A minibinder against a DUF2188 domain-containing protein

Target sequence: MSSERYVVLRYRDGWTVNIGADIVSLHPTEAEADQAARLKVEQAREAGRDAVFVGVLNTHTHLEEDR

Starting binder sequence: SPVTVEDVERAIRRNYPDPEDRRLLRRALRESMEELKAAGASEDFVNSFLAFFIGIARMFPDDPEHARDIVRKYLRKLLEQAAAAAN

Structure prediction before any mutation:
């Protein structure tokens, strides 16, 4: 059974929460999108679903902080 | 039906008219496939990644560098999470 893979993407002038490539919500800030994604993962896990938070897949600035 | 590398190449051609943009995304695809092979990724995992790649190409037709960064980071984080779960 495949996992629900939640990602946060910068999109236009806001931030999306995606399951894979499917947009499930849009938020004005990265922090709000991150919080929403983590909540959705928590709720999915409480419902017994296999969900993971992949992360914030940000722009070029995140490549400079490489971890 | 399974998602193939040819499906991703078609999505790149469809969404990126500039040849240099196409080369950038084809390189990202090639590097990703090499990493998936080296990691021993299952067919299902590879298919889900290729579907993701197609979706990102559709979302960001005017920002190929952003699309490249997203698909590369997505794969790297998924492989990191898979390695952590094995321990």
């Amino acid at each position: 059974m495949s996992s629900e893979r939640y990602v946060v993407l910068r999109y236009r002038d806001g931030w999306t929460v995606n399951i894979g490539a499917d947009i499930v919500s849009l938020h004005p800030t990265e922090a709000e999108a991150d919080q929403a994604a983590r909540l959705k993962v928590e709720q999915a896990r409480e419902a017994g679903r296999d969900a993971v938070f992949v992360g914030v897949l940000n722009t070029h600035t995140h490549l400079e902080e490489d971890r | 039906s399974p998602v193939t590398v040819e499906d991703v190449e078609r999505a790149i051609r469809r969404n990126y008219p500039d040849p240099e943009d196409r080369r950038l995304l084809r390189r990202a695809l090639r590097e990703s496939m090499e990493e998936l092979k080296a990691a021993g990724a299952s067919e299902d995992f590879v298919n889900s990644f290729l579907a993701f790649f197609i979706g990102i190409a559709r979302m960001f037709p005017d920002d190929p560098e952003h699309a490249r960064d997203i698909v590369r980071k997505y794969l790297r984080k998924l492989l990191e999470q898979a390695a952590a779960a094995a321990n």

The site lay across the target's strands, which presented Arg5, Val7, Leu9, Tyr11 and Ile23, and extended into loops bearing Gly20, Val54, Leu57 and Thr59. The 87-residue binder met it mainly with its third and fourth helices. All structures and binding outcomes here were computed, not measured. Each round made replacements in the baseline, the best design up to that point.

1. Glycine went in place of binder Glu65, which had no steady target contact, and leucine in place of Asp69, which grazed target Thr59 and His60. Given these replacements, the variant was expected to roughly equal the baseline in binding. Leu69 met target Leu63, and binder Lys73 settled against target Leu57, but the added contact brought no clear gain. The starting design remained the baseline.

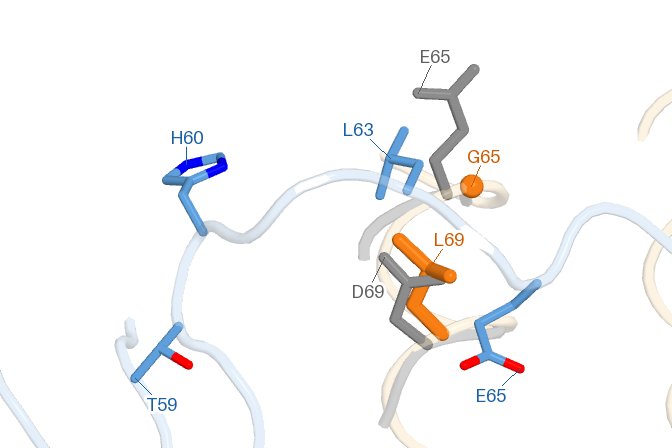
Leu69 and Gly65 near target Thr59, His60 and Leu63, with old side chains gray, new ones orange and target residues blue. In every panel, a dashed line is a polar contact in that particular model; some don't hold up in repeat predictions, and the text doesn't count them.

2. Aspartate in place of binder His66 accompanied serine in place of Asp69, both in helix 4. The histidine had hydrogen-bonded to the backbone of target Arg10 and rested against target Thr59. Predicted binding was severely impaired, and no reliable placement emerged. Since position 69 had just tolerated leucine, losing the histidine was the likelier cause.

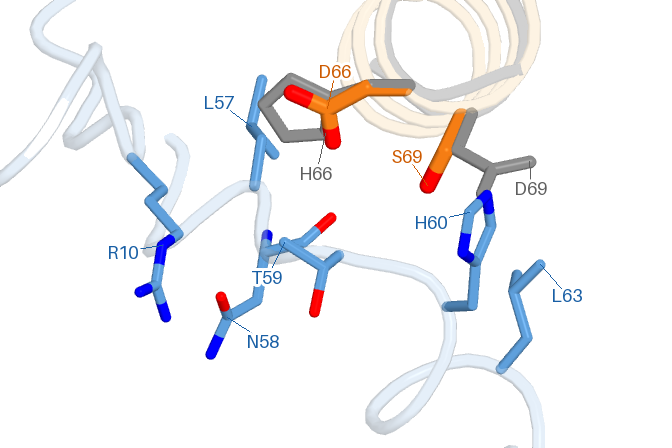
Asp66 and Ser69, overlaid on the earlier pose, near target Arg10, Thr59 and His60.

3. Histidine went in place of binder Lys73, which brushed target Leu57, Asn58 and Thr59, and glutamine in place of Tyr74, which lay against target Val7, Val54 and Leu57. With both applied, predicted binding fell steeply, and the complex could not be modelled with confidence. A polar amide probably covered that hydrophobic patch poorly, though the histidine may have contributed.

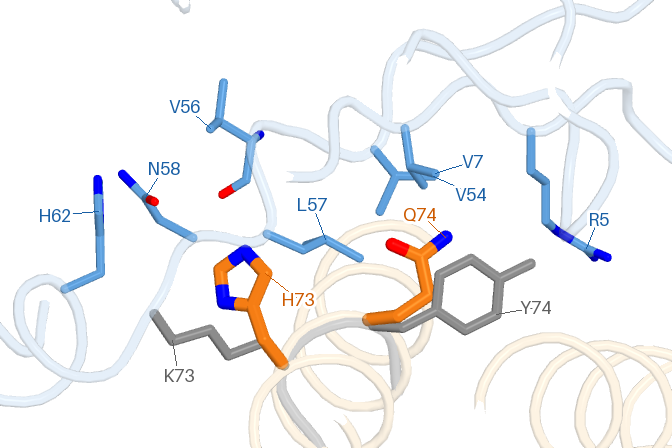
Gln74 and His73, overlaid on the earlier pose, near target Val7, Val54 and Leu57.

4. Tyrosine in place of binder Phe52, which lay over target Gly20, came with arginine in place of the lightly engaged Lys73. In predicted binding, the variant was impaired. Tyr52 reached target Ala21 as well as Gly20, while Arg73 only skimmed target Leu57 and Asn58. These contacts did not explain the decline, and the baseline stood.

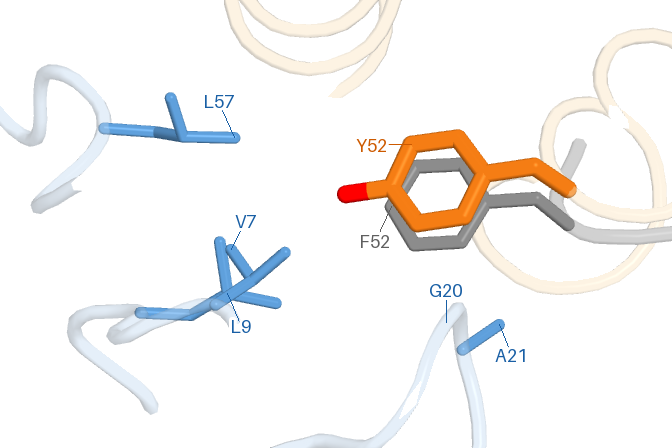
Tyr52 near target Gly20, Ala21 and Leu57.

5. Glutamine again went in place of binder Tyr74, now with tyrosine in place of Leu78, which had touched target Arg5 and Val54. Taken together, the replacements appeared to strongly disfavor modelled binding, leaving the pose uncertain. A ring one helical turn away evidently did not compensate for the ring removed, and may have added crowding.

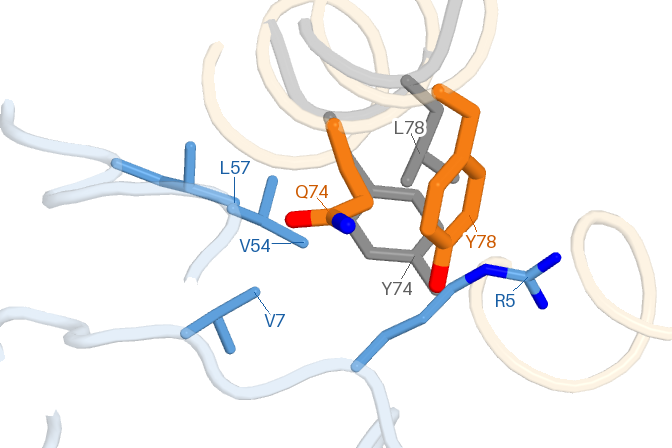
Gln74 and Tyr78, overlaid on the earlier pose, near target Arg5, Val7, Val54 and Leu57.

6. Lysine in place of the unengaged binder Glu65 was paired with proline in place of Tyr74, the ring over the hydrophobic patch. This variant was expected to fall far short of the baseline in binding, and it had no dependable docking position. Proline lacks a backbone amide hydrogen, so it plausibly distorted helix 4 besides uncovering the patch.

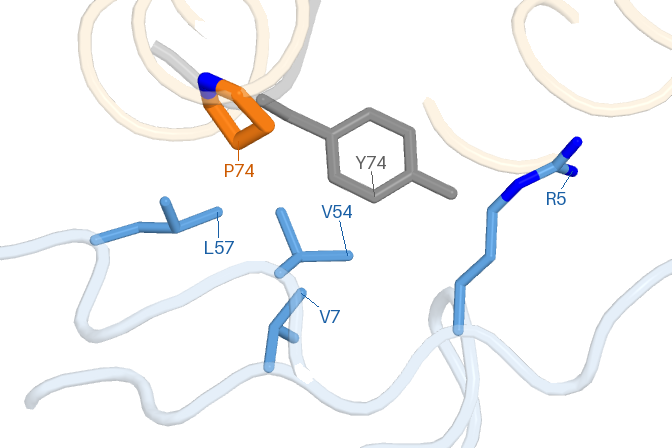
Pro74, overlaid on the earlier pose, near target Val7, Val54 and Leu57.

7. Alanine went in place of binder Lys73, which had only fringed target Leu57, Asn58 and Thr59. Predicted binding under this lone replacement was improved, and the variant became the baseline. Ala73 sat against target Leu57. Lysine had managed that contact in round 1 without a net gain, so the benefit may have come from removing a long, charged chain beside a nonpolar surface.

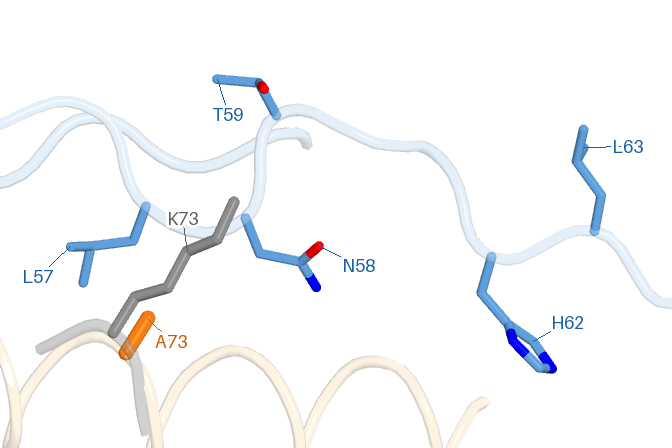
Ala73 near target Leu57, Asn58 and Thr59.

8. Arginine went in place of binder Ala38, in helix 2, and serine in place of Asn47, in helix 3; neither original had steadily touched the target. With these applied, predicted binding stayed about flat. The new residues were equally uninvolved, which probably explained the indifference, and the Ala73 design remained the baseline.

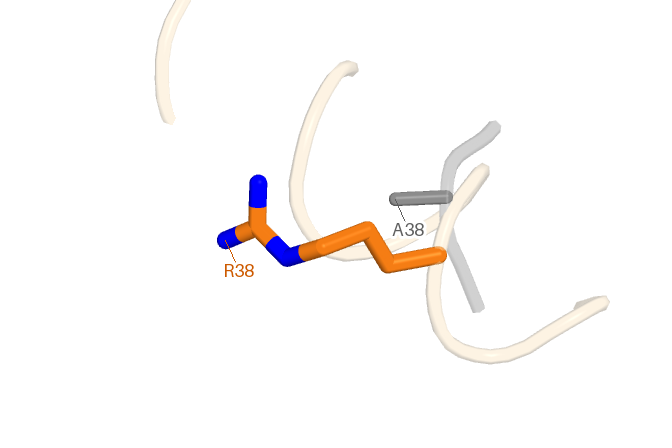
Arg38, with no target residue close enough to be drawn.

9. Alanine was tried in place of binder Asp69, which in this baseline merely grazed target Asn58. In predicted binding, the variant was essentially unchanged, and it was not kept. Ala69 had no steady target partner, suggesting that the aspartate contributed little in this design.

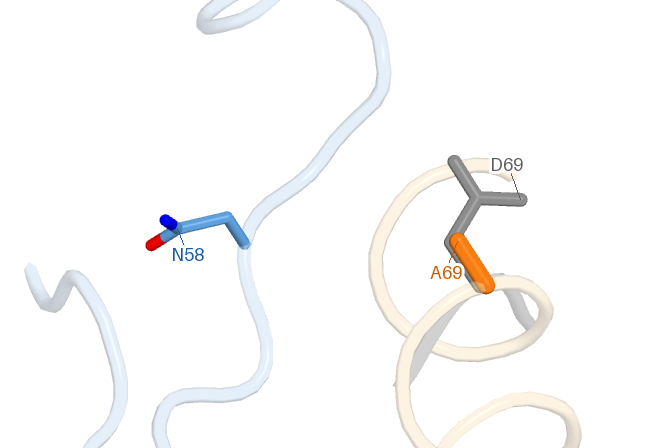
Ala69 near target Asn58.

10. Phenylalanine in place of binder Tyr74, still on the hydrophobic patch, came with methionine in place of Gln81, then lightly touching target Phe53 and Val54. Together they appeared to disfavor modelled binding. Phe74 retained target Val7, Val54 and Leu57 and added Arg5, Met81 made only glancing contacts, and binder Lys77 lost target Leu57. The missing hydroxyl or the missing amide could have been responsible.

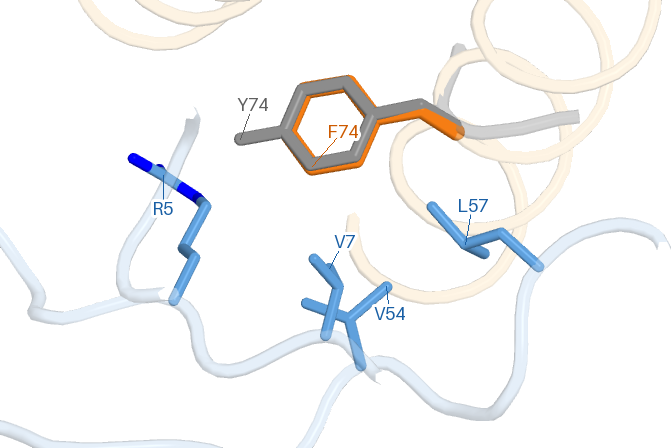
Phe74 near target Arg5, Val7, Val54 and Leu57.

11. Tyrosine went in place of binder Gly55, which skirted target Ala21, and methionine in place of Phe60, a loop residue lying against target Tyr11. The variant was expected to bind far less well than the baseline, and no trustworthy arrangement was found. A bulky ring may not have fitted where glycine sat, and methionine gave up an aromatic pairing; the two effects could not be separated.

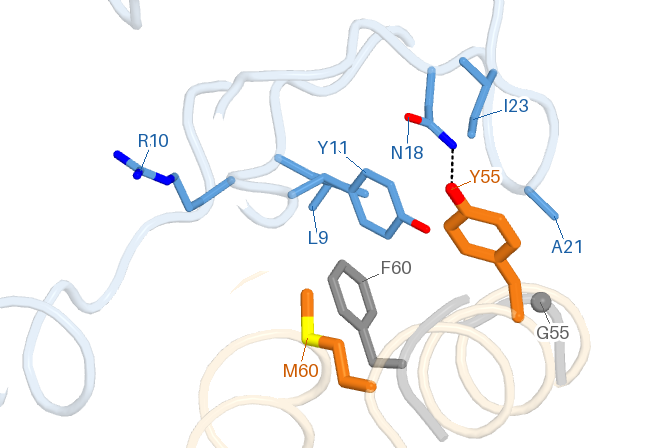
Tyr55 and Met60 near target Leu9, Tyr11, Ala21 and Ile23.

12. Glutamate alone went in place of binder His66, the hydrogen-bond partner of the target Arg10 backbone. Predicted binding was greatly impaired. Glu66 only brushed target His60, and the binder shifted: its Phe52 traded target Ala21 for Leu57, while its Ser48 and Leu78 lost their interactions with target Arg5. Histidine can donate a hydrogen bond and ionized glutamate cannot, so the histidine may have helped fix the binder's orientation.

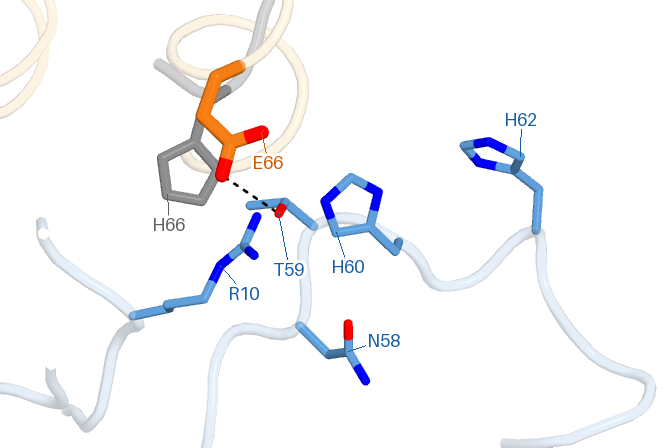
Glu66 near target Arg10, Thr59 and His60.

13. Leucine went in place of binder Asp63, a loop residue with no steady target contact. With this applied, predicted binding dropped sharply, and the binder's position became uncertain. Contacts offered no explanation. Aspartate often caps the start of a helix, and this one, just ahead of helix 4, may have supported the binder's own shape.

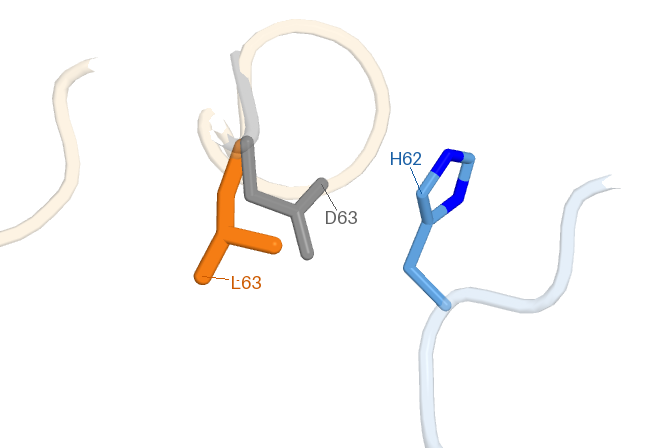
Binder Leu63, overlaid on the earlier pose, near target His62.

14. Leucine in place of binder His66, which bonded to the target Arg10 backbone, joined methionine in place of the marginally engaged Gln81. In predicted binding, the variant was heavily impaired, with no convincing complex. Methionine's share was unknown, but leucine, like the acidic replacements, lacked histidine's polar ring, so avoiding a negative charge seemed insufficient.

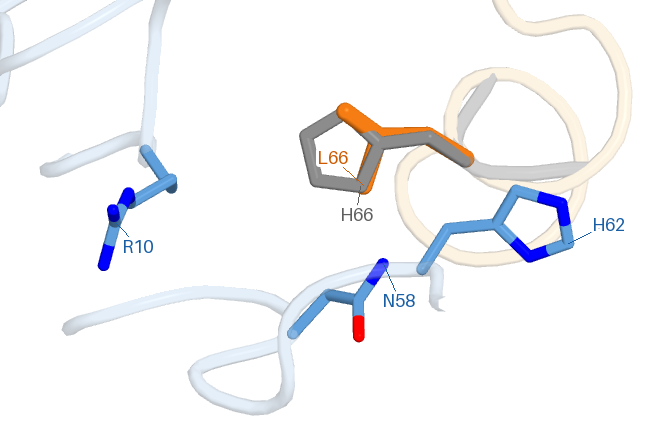
Leu66, overlaid on the earlier pose, near target Arg10, Asn58 and His62.

15. Leucine went in place of binder Ala28, in helix 2 and without steady target contact, and arginine in place of Glu65, which now grazed target His62. Taken together, they appeared to favor modelled binding, and both entered the baseline. Neither made a new contact. Elsewhere, binder Asp44 met target Ser2 and hydrogen-bonded to Ser3, while binder Ser48 lost its hydrogen bond to target Arg5 and binder Phe52 left target Gly20 and Ala21. The gain was perhaps indirect, through altered helix packing or charge balance, and neither replacement could be credited alone.

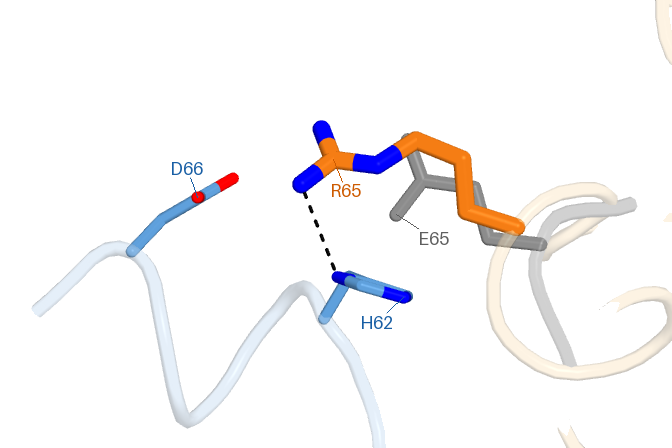
Binder Arg65 near target His62 and Asp66.

16. Glutamate went in place of both binder Phe45 and Ser48, helix 3 residues resting against target Arg5. Given this pair, the variant was expected to fall well short of the baseline in binding, a large loss. Glu48 formed a salt bridge with that arginine, but Glu45 lost contact and binder Asp44 let go of target Ser2 and Ser3. Binder Phe52, Met59 and Ile70 gained some packing. The ion pair apparently could not repay the lost ring and the crowding of negative charge beside Asp44.

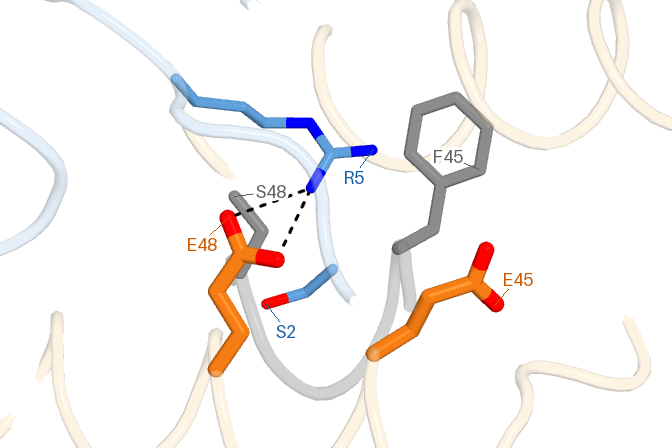
Glu45 and Glu48 near target Ser2 and Arg5.

The best design came from round 15 and carried Leu28, Arg65 and Ala73. It was predicted to bind far better than the start, with a confidently modelled interface.

Final binder sequence: SPVTVEDVERAIRRNYPDPEDRRLLRRLLRESMEELKAAGASEDFVNSFLAFFIGIARMFPDDPRHARDIVRAYLRKLLEQAAAAAN

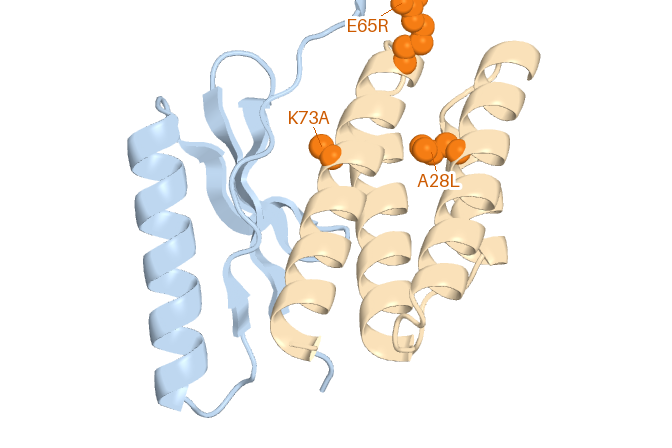
The final complex, with the target pale blue, the binder pale orange and side chains that differ from the start as orange spheres.

The predictions favored nonpolar cover for the target's strands and adjoining loops. In the final model, binder Tyr74 covered target Val7, Val54 and Leu57, flanked by a small Ala73 and by Lys77. Binder Phe52 met target Val7, Leu9 and Leu57, binder Met59 and Phe60 met target Tyr11, and binder Ala51 and Ile54 lay along the target's Gly20–Ala21 turn.

At the edges, they favored binder Phe45 and Ser48 against target Arg5, with Asp44 supplying a salt bridge to it and hydrogen bonds to target Ser3. Histidine was preferred at binder position 66, where it finally rested on target Thr59 and Thr61. Binder Asp69 ended up hydrogen-bonded to target His62, although earlier baselines had tolerated its replacement.

The predictions argued against glutamate at binder position 66 and leucine at 63, each tested singly. On the evidence of paired replacements, they also discouraged giving up Tyr74, combining bulk at 55 with the loss of Phe60, and making both 45 and 48 acidic.